Minibinder variants against a Reyranella STAS/SEC14 domain-containing protein

The binder covered a largely hydrophobic surface of this Reyranella sp. protein, formed by helices and strands and bordered by loops carrying charged side chains. The starting design had 65 residues, arranged as two helices and a tail. All structures and binding changes here were computed, and none was confirmed by measurement.

Target sequence: MPLHWTVDSKERLVITIADGDITRDEAESYIAAVNGAGTHTYRKLFDGSRGDTRMTSEDMLALGVQIRKWQAAGGSNPGPIAVVVPPDKAELLSRVLGILATADRPMRVFSESEPARRWIDSLPK

Starting binder: MSERERRRRRIRELFDRILDEFMREFRELERNGGTEEARELAKIVWFVLIAFAEYFSSDEEEEEQ

Each variant was compared with the parent sequence, meaning the best design up to that point. Mutation names always refer to the binder.

With p.Glu28Arg/p.Glu54Asp, the binder was predicted to bind better. Position 28, in the first helix, made no lasting contact before or after. In the tail, the shorter Asp54 kept the salt bridge to target Lys44 and added one to target Arg105, along with a backbone hydrogen bond to target His40. A carboxylate shared between basic groups may explain the gain, though it was not tested alone. Both mutations were carried forward.

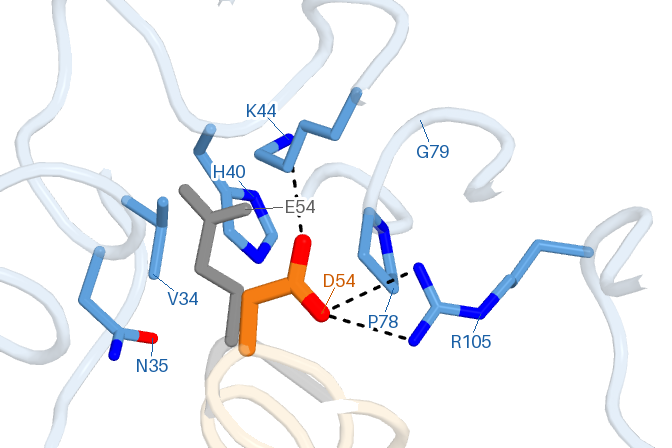
Binder p.Glu54Asp near target His40, Lys44 and Arg105, with the old side chain gray, the new one orange and target residues blue. Only one of the repeated predictions is pictured each time, with dashes for its possible hydrogen bonds; the text goes by what most predictions agree on, which may be fewer bonds.

The binder was next changed by p.Phe26Tyr/p.Leu49Phe, and predicted binding was impaired. Tyr26, in the first helix, hydrogen-bonded to the backbone of target Met55 but lost contact with target Met60. Phe49, in the second helix, added target Gly64 to the leucine's contacts. Other hydrophobic contacts disappeared, suggesting that the larger side chains disturbed the fit.

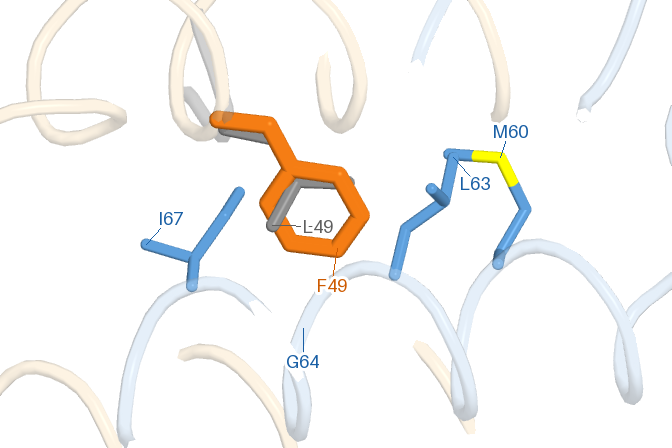
Binder p.Leu49Phe beside target Met60, Leu63, Gly64 and Ile67.

Computed for p.Ile44Trp/p.Asp54Gln was much weaker binding. The complex could not be modelled reliably, so the new contacts were unknown. Ile44, in the second helix, had rested against target Lys89, Leu92 and Leu93, where tryptophan may be too bulky. Glutamine also removed the charge behind the salt bridges of Asp54. Either change could have been responsible.

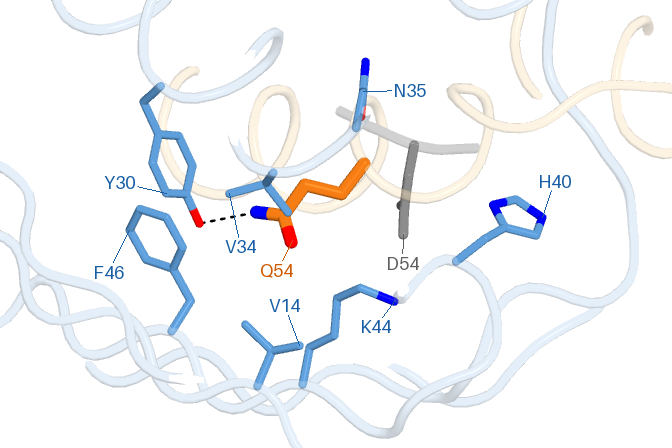
Binder p.Asp54Gln near target Val34, His40 and Lys44.

Against the parent sequence, p.Tyr55Gln/p.Phe56Pro was predicted to bind more strongly. In the tail, Tyr55 had touched target Ala103, and Phe56 target Ile67 and Arg68. Gln55 instead met target Trp70 and Gln71 and made a backbone hydrogen bond to target Asn35, while Pro56 lay against target His40. Proline restricts the backbone and may have helped settle the tail in a new position. Both mutations joined the parent sequence.

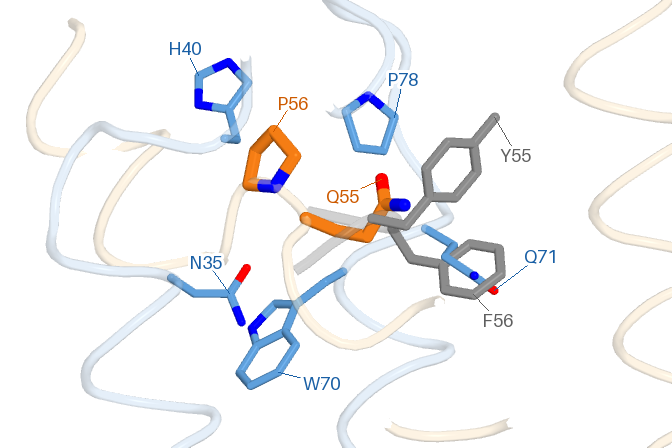
Binder p.Tyr55Gln/p.Phe56Pro near target Asn35, His40, Trp70 and Gln71, with the old binder overlaid on the new pose.

For p.Arg39Phe/p.Asp54Glu, the prediction was a large setback. No dependable arrangement of the complex emerged. Arg39, in the second helix, had formed a salt bridge with target Asp52, which phenylalanine cannot do. Glu54 had been compatible with a modelled complex in the starting design, so suspicion fell more on position 39, although the two were not separated.

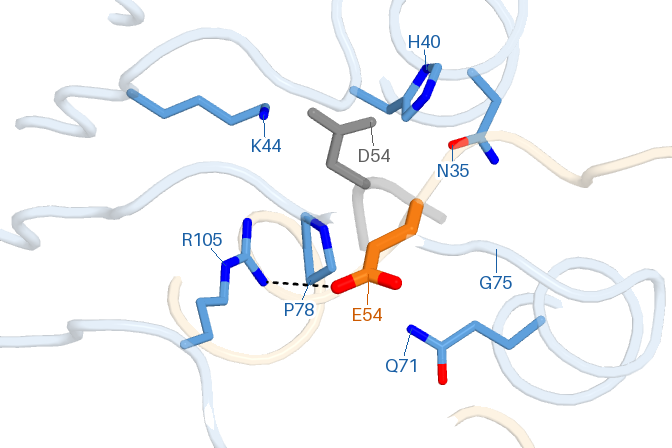
Binder p.Asp54Glu near target His40, Lys44 and Arg105.

Introducing p.Arg7Glu/p.Asp16Glu gave tighter predicted binding. Both positions lie in the first helix. Glu7 gave up the arginine's salt bridge with target Asp104 and touched target Thr102, while binder Arg4 took over the pairing with Asp104. Glu16 preserved the salt bridge to target Arg68, and glutamate generally suits a helix better than aspartate, which may have contributed. The pair was adopted.

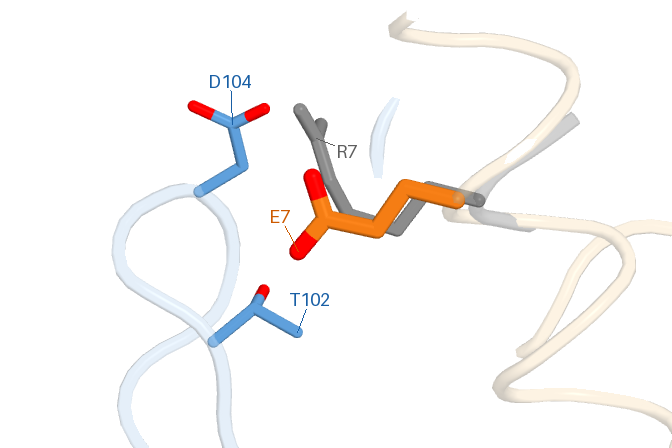
Binder p.Arg7Glu beside target Thr102 and Asp104.

With p.Lys43Thr/p.Ser57Pro, the binder was predicted to bind far worse. Lys43, in the second helix, had formed a salt bridge with target Asp52, whereas the short, neutral threonine touched only target Lys89. In the tail, Pro57 kept contact with target Gln71 and added target Ala72. The lost charge pair was a plausible cause, despite relief of the repulsion from target Lys89.

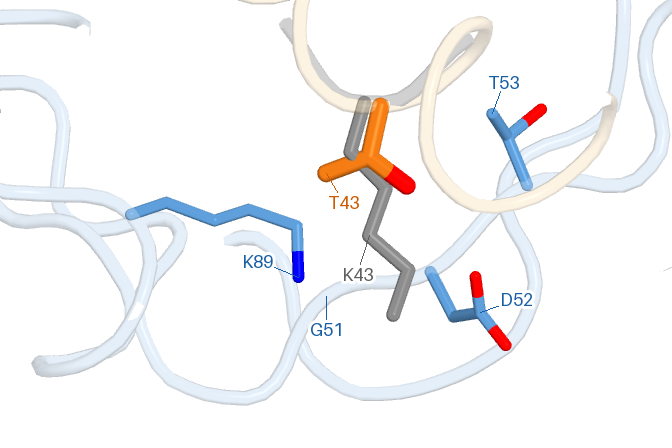
Binder p.Lys43Thr near target Asp52 and Lys89.

The binder was then changed by p.Leu14Ala/p.Leu49Tyr, which impaired predicted binding. Position 14, in the first helix, only grazed target Ile99 and Leu100 with either side chain. Tyr49 added contacts with target Leu63 and Gly64 and a hydrogen bond to the backbone of target Met60. As with phenylalanine, a ring here touched more without an overall benefit, though alanine might also have loosened the binder's own core.

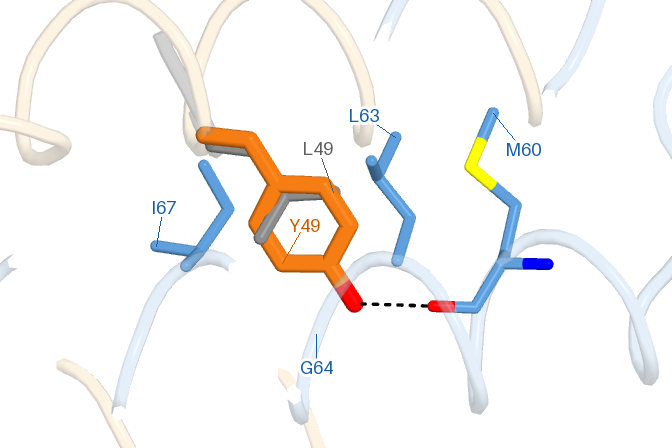
Binder p.Leu49Tyr beside target Met60, Leu63, Gly64 and Ile67.

Computed for p.Phe26Leu/p.Glu61Asp was weaker binding. Phe26 had spanned target Thr56, Ser57 and Met60, but leucine reached only Ser57 of that group. Tail position 61 had no persistent contact in either form, so reduced coverage at position 26 seemed the likelier explanation.

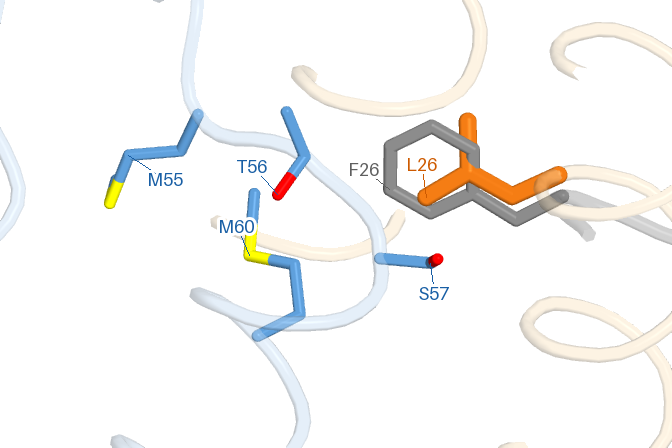
Binder p.Phe26Leu beside target Thr56, Ser57 and Met60.

Relative to the parent sequence, p.Lys43Thr/p.Val45Ile was weaker in predicted binding. Thr43 again lacked the salt bridge to target Asp52, while Ile45, in the second helix, touched target Met60 just as valine had. A repeated decline with a different accompanying mutation strengthened the case for lysine at position 43, though this drop was smaller than the earlier one.

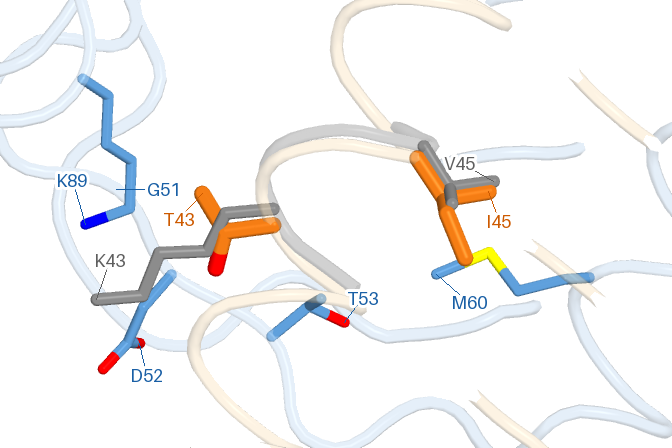
Binder p.Lys43Thr/p.Val45Ile near target Asp52, Met60 and Lys89.

The predicted result of p.Glu16Val/p.Ala42Met was a major setback. Val16 still touched target Arg68 but could not pair with its charge. Ala42, in the second helix, had only brushed target Thr53, Met55 and Met60, and the longer methionine pressed against Met60. The lost salt bridge, crowding at position 42, or both could account for the decline.

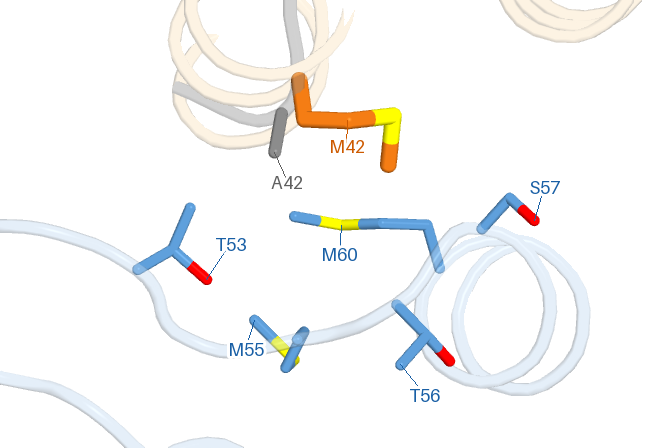
Binder p.Ala42Met near target Thr53, Met55 and Met60.

Introducing p.Phe26Leu/p.Trp46Phe gave looser predicted binding. Leu26 again lost target Thr56 and Met60. Trp46, in the second helix, had occupied a hydrophobic pocket lined by target Ile22, Ala27, Phe46 and Leu63. The smaller ring traded target Leu63 for target Met55 and Met60. Since Leu26 had already accompanied a decline, the cost of replacing tryptophan remained uncertain.

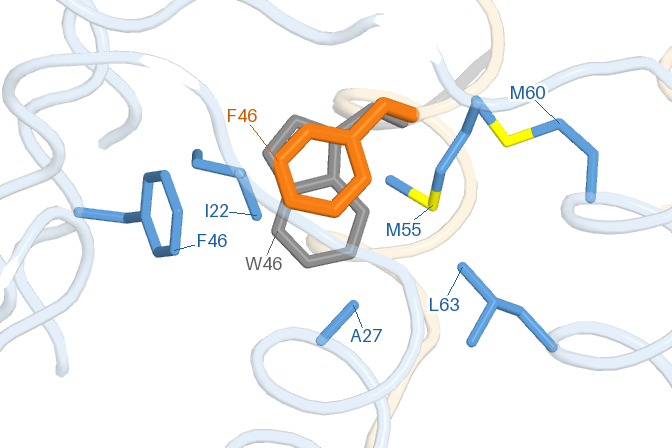
Binder p.Trp46Phe among target Ile22, Ala27, Phe46, Met55, Met60 and Leu63.

With p.Arg8Lys/p.Arg27Lys, the binder was predicted to bind worse. Both first-helix changes preserved positive charge. Lys8 retained the hydrogen bond to target Asn77, and position 27 stayed at the fringe of target Ser57 and Leu61. These contacts did not explain the result.

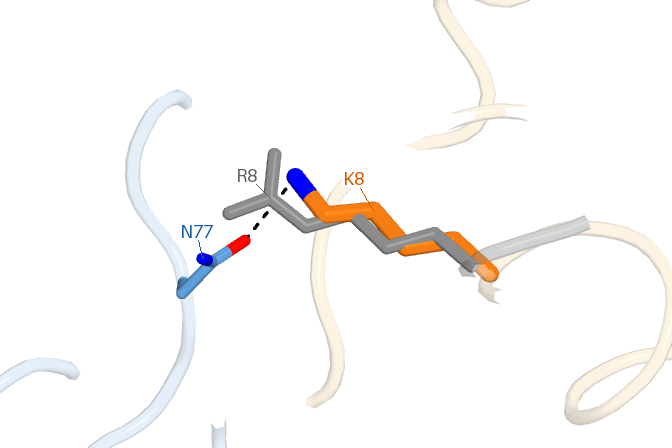
Binder p.Arg8Lys beside target Asn77.

The binder was changed by p.Arg4Glu/p.Met23Gln, and a severe impairment of binding was predicted. Arg4 had hydrogen-bonded to target Asn77 and paired with target Asp104, whereas Glu4 brought a negative charge next to that aspartate. Further along the first helix, Gln23 gained a hydrogen bond to the backbone of target Ser57 but lost the methionine's contacts with target Met60 and Leu61. Charge repulsion and lost hydrophobic contact were both plausible causes.

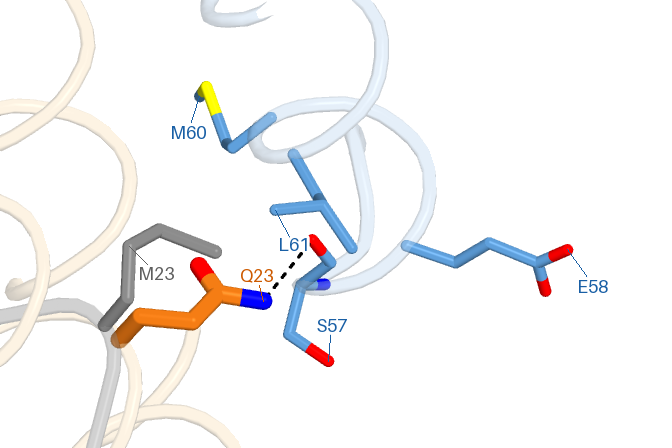
Binder p.Met23Gln beside target Ser57, Met60 and Leu61.

Computed for p.Trp46Tyr/p.Phe47Tyr was far weaker binding. Tyr46 lost target Ala27 and Leu63 while gaining target Met55. Its neighbor Tyr47 hydrogen-bonded to the backbone of target Gly48 and kept the phenylalanine's contacts with target Phe46, Gly48, Val85 and Leu93, but lost target Pro86. Burying a hydroxyl group costs its interactions with water, which may have made these nonpolar sites a poor home for tyrosine.

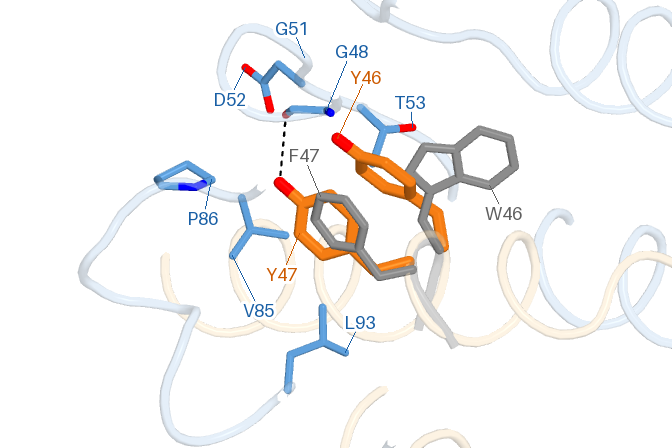
Binder p.Trp46Tyr/p.Phe47Tyr near target Gly48, Val85, Pro86 and Leu93.

Against the parent sequence, p.Asp54Leu/p.Gln55Ile was predicted to be much weaker. Leu54 still touched target Lys44 but lost the salt bridges to it and to target Arg105. In this parent, Gln55 also hydrogen-bonded to target Arg105, while isoleucine kept only the backbone hydrogen bond to target Gln71. Nonpolar side chains apparently left this basic patch without suitable partners.

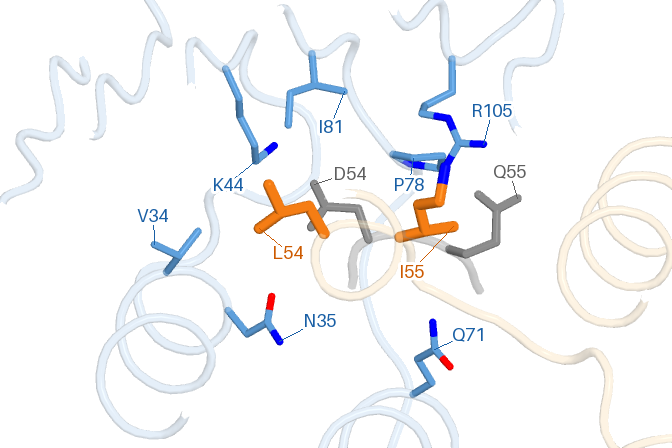
Binder p.Asp54Leu/p.Gln55Ile near target Lys44, Gln71 and Arg105.

For p.Leu49Arg/p.Glu60Asp, the prediction was a substantial setback. Leu49 had rested against target Met60 and Ile67. Arginine instead lay against target Leu63 and Gly64 and hydrogen-bonded to the backbone of target Met60. Binder position 60, in the tail, made no consistent contact either way, so a charge placed in hydrophobic surroundings was the more probable cause.

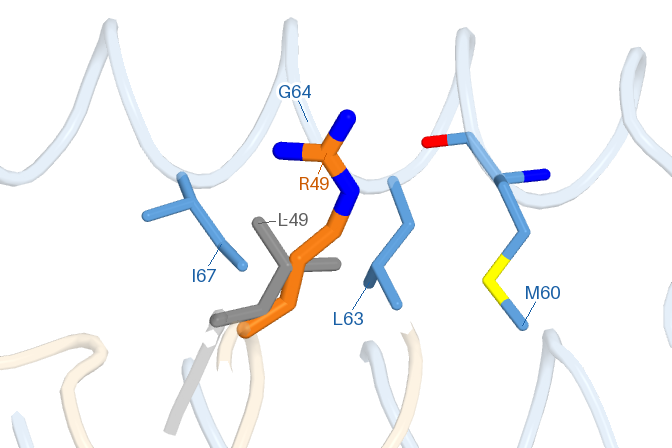
Binder p.Leu49Arg beside target Met60, Leu63, Gly64 and Ile67.

Introducing p.Arg8Gly/p.Glu60Leu left predicted binding about steady. Glycine lost the hydrogen bond to target Asn77, and Leu60, like the glutamate, found no lasting partner. The hydrogen bond from binder Arg8 therefore seemed dispensable, at least in this pairing. The parent sequence was retained.

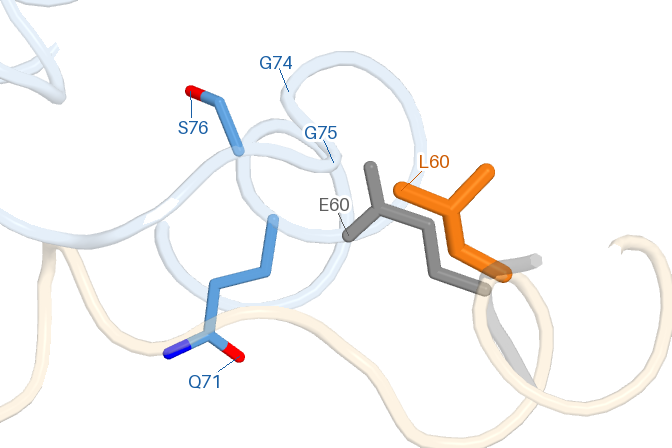
Binder p.Glu60Leu near target Gln71, Gly74, Gly75 and Ser76.

The best design overall carried p.Arg7Glu/p.Asp16Glu/p.Glu28Arg/p.Glu54Asp/p.Tyr55Gln/p.Phe56Pro. It was predicted to bind far better than the starting design, and its interface was modelled with confidence.

Final binder: MSERERERRRIRELFERILDEFMREFRRLERNGGTEEARELAKIVWFVLIAFADQPSSDEEEEEQ

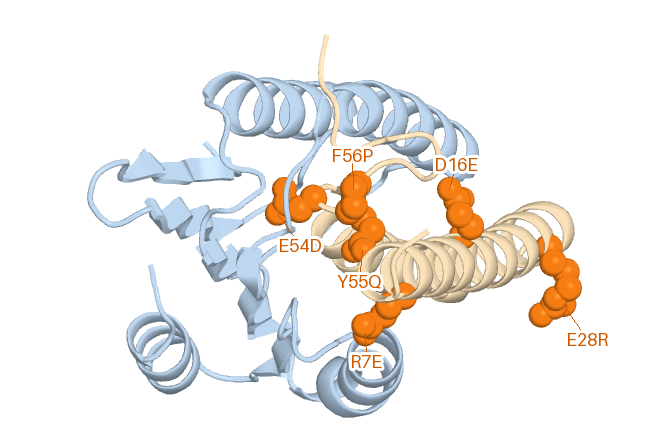
The whole final complex, with the target pale blue, the binder pale orange and side chains that differ from the start shown as orange spheres.

Because mutations came in pairs, preferences at single positions remained inferences. The predictions favored keeping the hydrophobic center of the binder: Trp46 and Phe47 in nonpolar pockets around target Phe46, Ile44 against target Leu92 and Leu93, and Met23, Phe26 and Leu49 around target Met60. Binder Phe15, Ile18, Phe22, Ile50 and Phe52 also contributed modelled contacts but were never varied.

Around that center, the predictions favored complementary charges. These were binder Arg39 and Lys43 for target Asp52, binder Arg4 for target Asp104, binder Glu16 for target Arg68, and binder Asp54 for target Lys44 and Arg105, followed in the tail by polar Gln55 and a proline. They argued against removing or reversing those charges, shrinking binder Phe26, adding bulk at binder positions 42, 44 or 49, and placing polar or charged groups in the hydrophobic center, even where these gained a hydrogen bond.